Mutating a minibinder against an acyl-CoA-binding protein homolog

The binder covered a mostly helical face of its target, a eukaryotic acyl-CoA-binding protein homolog. Aromatic and aliphatic side chains shared this surface with several lysines, an aspartate and a loop arginine. All structures and effects on binding described here were estimates from structure prediction, presumably reasonable but never measured.

Target sequence: MVSEQFNAAAEKVKSLTKRPSDDEFLQLYALFKQASVGDNDTAKPGLLDLKGKAKWEAWNKQKGKSSEAAQQEYITFVEGLVAKYA

Starting binder, 63 residues: QNIQPRPGESEAALRARIVDFLRDYYDAGIHLSEEQLRKHAIGLTEEHLEFMFREAARIARAQ

In the binder's first helix, Phe21 lay against target Arg19, Asp24 and Tyr25 against target Phe25, and Ala28 against target Leu28, while Asp24 and Asp27 made salt bridges. The following loop and Gln36 of the second helix gathered around target Lys14. All mutations were in the binder, and each mutant was built on the best design so far.

1. Judged against the starting design, p.Ile30Tyr was predicted to diminish binding. Ile30, in the binder's loop, had rested on target Val13 and Lys14, whereas the mutant could not be placed reliably. A long phenol ring may have fitted this spot less well than a compact aliphatic group. Ile30 stayed.

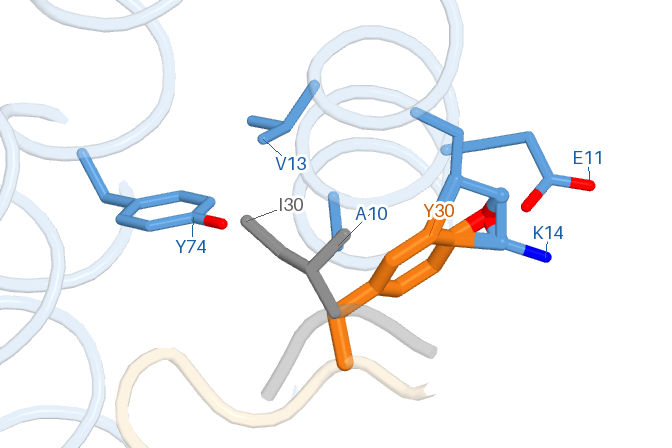
The p.Ile30Tyr site with target Ala10, Val13, Lys14 and Tyr74, showing the old side chain in gray, the new one in orange and target residues in blue. In every panel, a dashed line is a polar contact in that particular model; a bond that most other predictions lack is treated as absent in the text.

2. Under p.Phe21Trp/p.Asp27Trp/p.Gln36Asp, the computed affinity moved downward. Binder Phe21 had contacted target Arg19, Gln36 had contacted target Lys14, and Asp27 had lain on target Tyr29 while pairing with target Lys55. No dependable complex emerged. Removing that salt bridge was one plausible cost, but the three mutations were not separated, and none was kept.

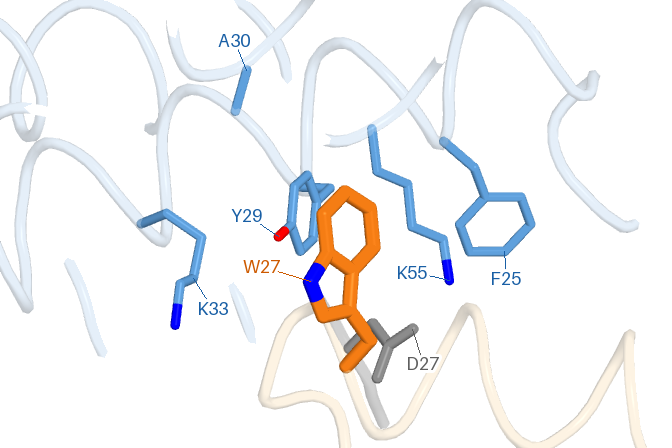
The p.Asp27Trp site, laid onto the earlier design's pose, with target Phe25, Tyr29, Lys33 and Lys55.

3. With p.Ile3Leu/p.Asp20Tyr/p.Asp24Asn in place, the binder was predicted to outperform the starting design. Binder Asp20 had only grazed target Lys51, but Tyr20 lay against target Lys51 and Asp22 and hydrogen-bonded to the latter. Asn24 stayed on target Phe25, giving up salt bridges to target Arg19 and Lys51 but also removing a negative charge beside target Asp22. Leu3 brushed target Arg19, where Ile3 had made no lasting contact. Binder Tyr25 also reached target Arg19, and Ile30 reached target Ala10. Added packing and reduced repulsion could both have helped. This mutant became the best design so far.

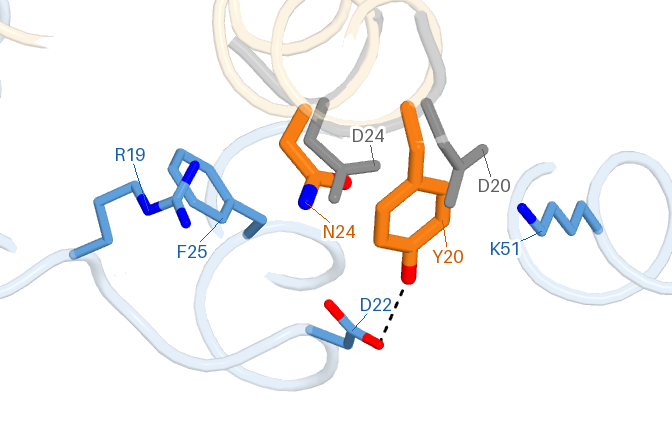
The p.Asp24Asn and p.Asp20Tyr sites with target Arg19, Asp22, Phe25 and Lys51.

4. After p.Tyr25Phe/p.Ala28Tyr/p.Ile30Tyr, the binder was expected to hold the target far more loosely than the best design so far. Binder Tyr25 had contacted target Arg19 and Phe25, and Ile30 had covered target Ala10, Val13 and Lys14. Ala28 had sat against target Leu28, with a backbone hydrogen bond to target Tyr74. The mutant's placement was uncertain, and it was dropped. Two new rings may have crowded the interface, although the lost hydroxyl could also have mattered.

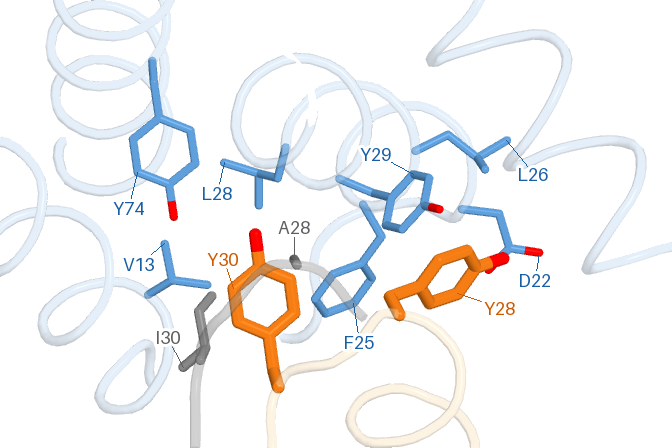
The p.Ile30Tyr and p.Ala28Tyr sites with target Val13, Phe25, Leu28, Tyr29 and Tyr74.

5. Carrying p.Asn24Asp, the binder was predicted to bind worse than the best design so far. This reversion kept the contact with target Phe25 and restored a salt bridge to target Arg19, but again put a like charge near target Asp22. Binder Tyr20 lost its hydrogen bond and packing with that aspartate. Repulsion apparently outweighed the salt bridge, and Asn24 was retained.

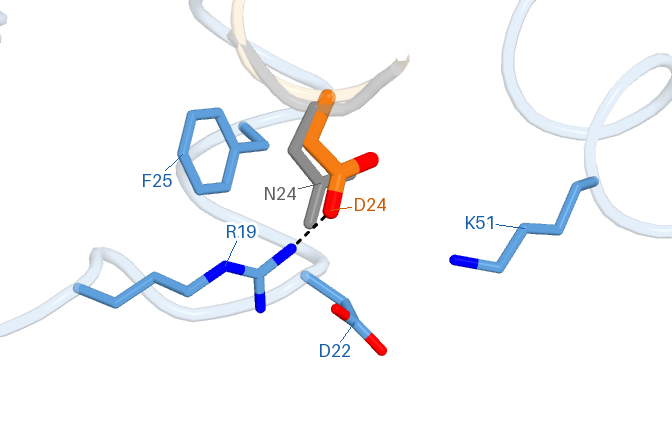
The p.Asn24Asp site with target Arg19, Asp22, Phe25 and Lys51.

6. For p.Gln36Val, modelled binding worsened. Gln36, in the binder's second helix, had leaned on target Lys14, which valine scarcely reached. The short, branched side chain probably covered too little of the lysine, and the mutation was discarded.

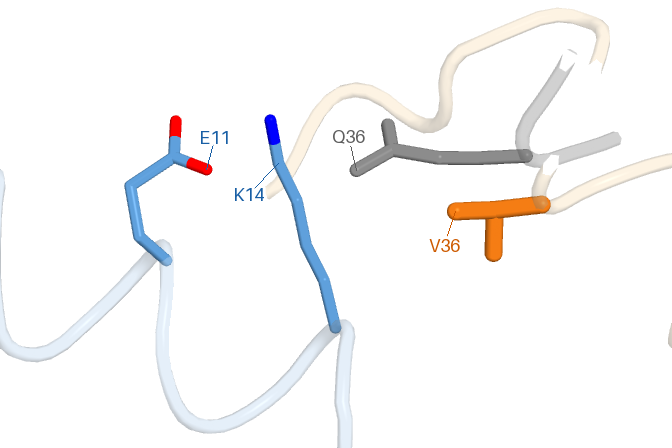
The p.Gln36Val site with target Glu11 and Lys14.

7. Judged against the best design so far, p.Asn24Phe/p.Gly29Met/p.Leu32Trp greatly diminished predicted binding. Binder Asn24 had met target Phe25, while in the loop Gly29 had skimmed target Phe32 and Leu32 had rested on target Lys14. The mutant found no convincing bound position and was set aside. Added bulk or the loss of glycine's backbone freedom might have been responsible, but no single mutation could be blamed.

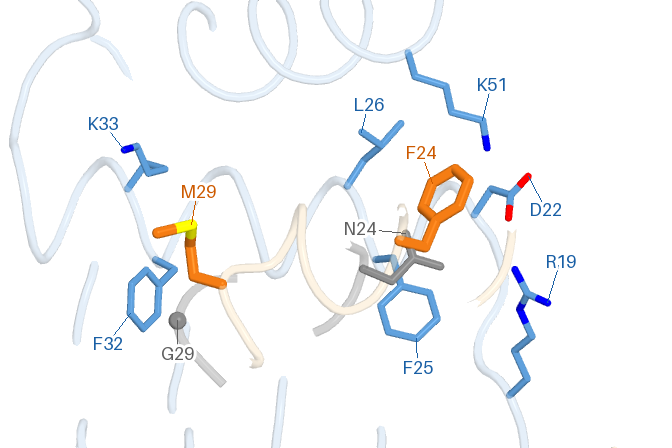
The p.Asn24Phe and p.Gly29Met sites with target Arg19, Asp22, Phe25, Phe32 and Lys51.

8. Under p.Leu44Met, the computed affinity stayed about level. Neither side chain made a persistent target contact from this binder loop, consistent with a conservative swap outside the interface. Leu44 was kept.

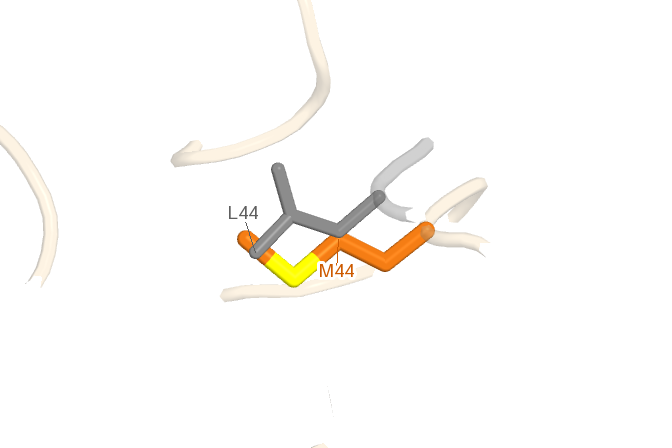
The p.Leu44Met site, with no target residue near enough to draw.

9. With p.Phe21Val in place, the binder underperformed the best design so far in the prediction. Both residues contacted target Arg19 from the first helix, so the contacts alone did not explain the decline. An aromatic face may offer arginine a broader surface than valine does, and possibly a cation–π interaction. Phe21 stayed.

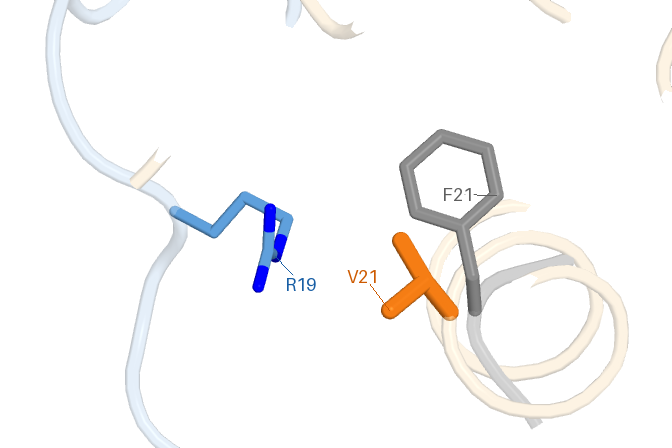
The p.Phe21Val site with target Arg19.

10. After p.Gln1Glu/p.Asp27Val/p.Gly29Ser, the modelled hold on the target was far looser than that of the best design so far. Binder Gln1 had hydrogen-bonded with target Arg19, Asp27 had engaged target Tyr29 and Lys55, and Gly29 had lightly touched target Phe32. No trustworthy arrangement was found, and the mutant was dropped. As in mutant 2, the charge partner of target Lys55 was gone, but again other mutations clouded its role.

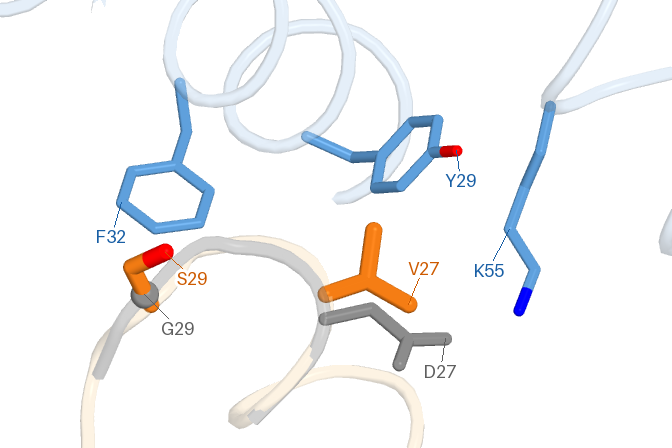
The p.Asp27Val and p.Gly29Ser sites, laid onto the earlier design's pose, with target Tyr29, Phe32 and Lys55.

11. Carrying p.His31Asn, the binder was expected to bind much like the best design so far. Both loop residues hydrogen-bonded to target Lys14 through their backbone, which probably made the side chain less important. His31 was retained.

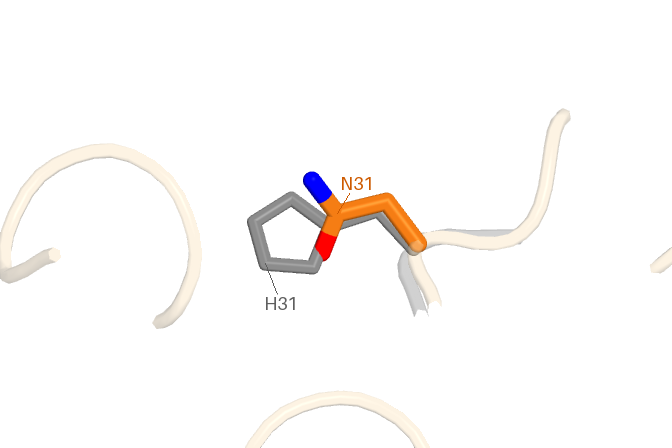
The p.His31Asn site, with no target residue close enough to be shown.

12. For p.Ile30Arg, predicted binding worsened sharply. Binder Ile30 had nestled against target Ala10, Val13 and Lys14, and the arginine mutant had no well-defined placement. A long, positive side chain was presumably ill suited to a nonpolar patch beside a lysine. Together with mutant 1, this suggested a preference for a compact hydrophobic residue, and Ile30 stayed.

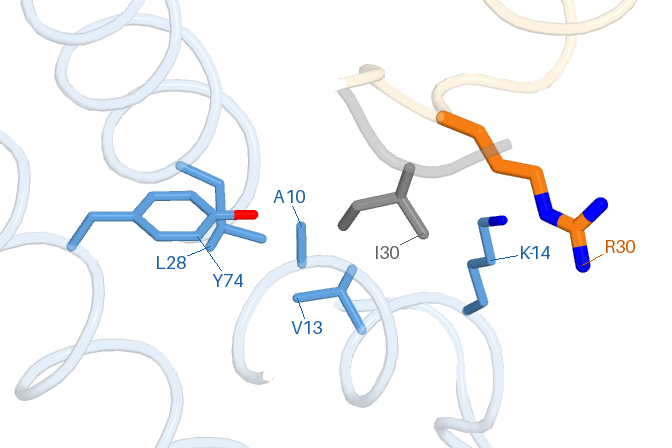
The p.Ile30Arg site with target Ala10, Val13, Lys14, Leu28 and Tyr74.

13. Compared with the best design so far, p.Gln1Trp conferred weaker computed binding. At the binder's N terminus, Gln1 had hydrogen-bonded to target Arg19 through its own backbone and had also bonded to the arginine's backbone. Trp1 instead lay on target Arg19 and Phe25, while binder Phe21 and Tyr25 lost their packing on that arginine. The indole seemed to compete with existing contacts, and it was not kept.

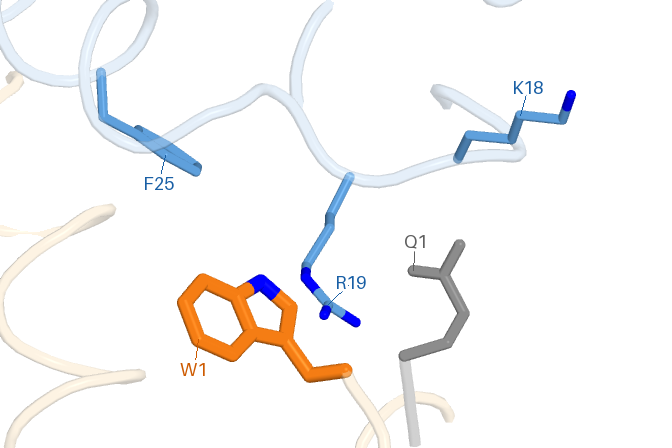
The p.Gln1Trp site with target Lys18, Arg19 and Phe25.

14. Under p.Asn24Ala, the predicted affinity fell steeply. Binder Asn24 had rested on target Phe25, and with alanine the complex could not be modelled with confidence. Being uncharged was evidently not enough here, and asparagine's size or polar amide probably mattered too. Asn24 stayed.

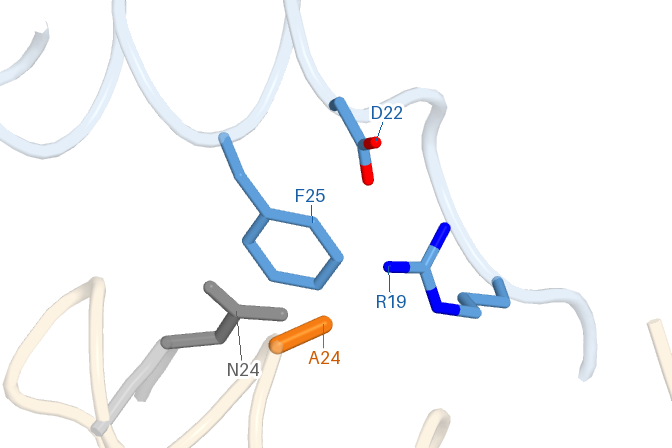
The p.Asn24Ala site with target Arg19, Asp22 and Phe25.

15. With p.Arg23Glu in place, the binder was predicted to outperform the best design so far. Arg23, in the binder's first helix, had made no stable target contact, whereas Glu23 formed a salt bridge with target Lys51. Reversing the charge likely made this edge of the binder more complementary to the lysine. The mutation was carried forward.

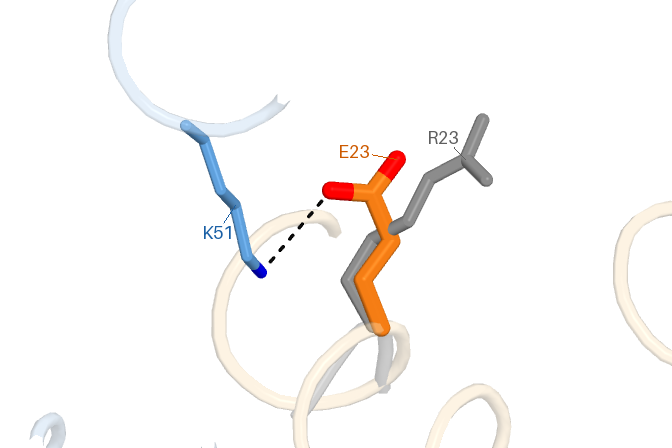
The p.Arg23Glu site with target Lys51.

16. After p.Gln36Trp, the binder was expected to hold the target more tightly than the best design so far. By this stage binder Gln36 only grazed target Lys14, but Trp36 lay against it and hydrogen-bonded to its backbone. An indole offers both a broad face and an NH donor, which may explain the gain. The mutation was kept, although binder Asn24 lost a hydrogen bond to target Asp22 that had been present in the preceding design.

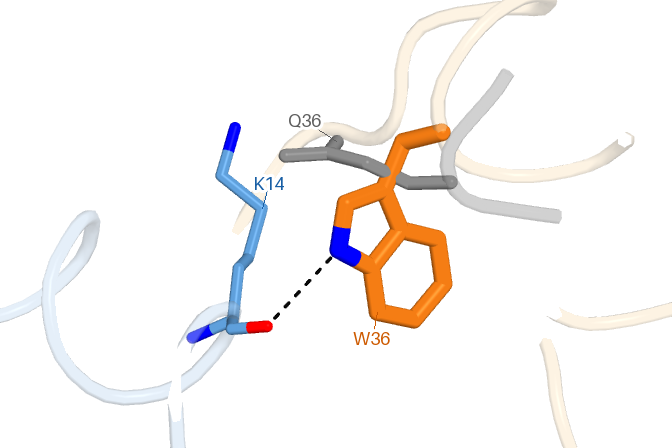
The p.Gln36Trp site with target Lys14.

17. Carrying p.Asn24Gln, the binder was computed to bind worse than the best design so far. Binder Asn24 now hydrogen-bonded to target Lys51, while Gln24 bonded to target Arg19 and Asp22 instead. Contact with target Phe25 persisted, and binder Gln1 gained packing on target Arg19, so the contacts did not readily explain the decline. The extra methylene may have positioned the amide less favorably. Asn24 was retained.

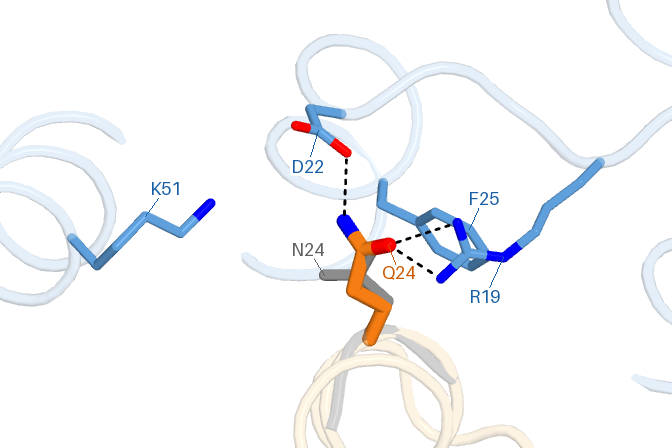
The p.Asn24Gln site with target Arg19, Asp22, Phe25 and Lys51.

18. For p.Gln1Met/p.Asn2Tyr/p.Tyr25Val, modelled binding worsened greatly. Binder Gln1 had made a backbone hydrogen bond to target Arg19, Asn2 had brushed the same residue, and Tyr25 had spanned target Arg19 and Phe25. The mutant could not be positioned reliably and was discarded. Losing the ring of Tyr25 was a plausible cause, though the terminal mutations could have contributed.

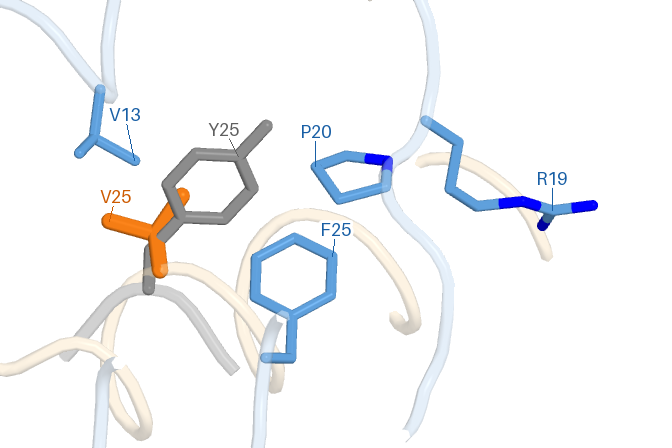
The p.Tyr25Val site with target Val13, Arg19, Pro20 and Phe25.

19. Judged against the best design so far, p.Tyr20Asp/p.Asn24Asp/p.Trp36Ile conferred much weaker predicted binding. Binder Asp20 lacked tyrosine's contacts with target Asp22 and hardly reached target Lys51. Asp24 stayed on target Phe25 and paired with target Arg19 and Lys51, but again sat near the negative charge of target Asp22. Ile36 contacted target Lys14 without tryptophan's hydrogen bond. The salt bridges apparently could not offset these combined costs, and the mutant was dropped.

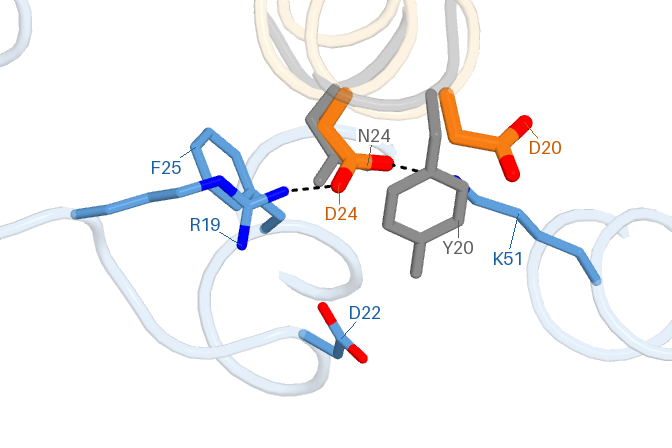
The p.Asn24Asp and p.Tyr20Asp sites with target Arg19, Asp22, Phe25 and Lys51.

The best design overall was mutant 16, carrying p.Ile3Leu/p.Asp20Tyr/p.Arg23Glu/p.Asp24Asn/p.Gln36Trp. It was predicted to bind far better than the starting design, with a confidently modelled interface.

Final sequence: QNLQPRPGESEAALRARIVYFLENYYDAGIHLSEEWLRKHAIGLTEEHLEFMFREAARIARAQ

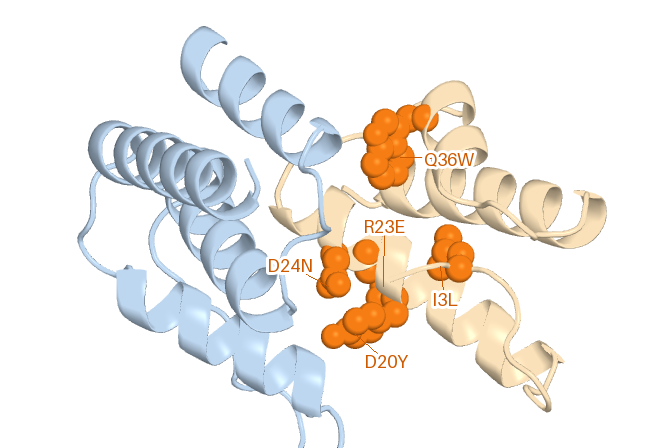
The whole final complex, with the target in pale blue, the binder in pale orange and side chains that differ from the start as orange spheres.

The predictions favored a first helix with aromatic residues at binder positions 20, 21 and 25, lying against target Asp22, Lys51, Arg19 and Phe25, although only position 21 was tested alone. At binder position 24 they favored a short, neutral amide over aspartate, glutamine or alanine. Glutamate was preferred to arginine at position 23, though its salt bridge to target Lys51 was not among the final model's contacts. Binder Asp27, paired with target Lys55, and the small Ala28, against target Leu28, also appeared worth preserving, on evidence from combined mutations only.

Beyond that helix, the predictions favored compact, hydrophobic Ile30 on target Ala10 and Val13, with Leu32, the backbone of residue 31 and a large hydrogen-bond donor, Trp36, around target Lys14. They disfavored tyrosine or arginine at binder position 30, valine at 21 or 36, tryptophan at the N terminus, and negative charge close to target Asp22, even when it brought salt bridges.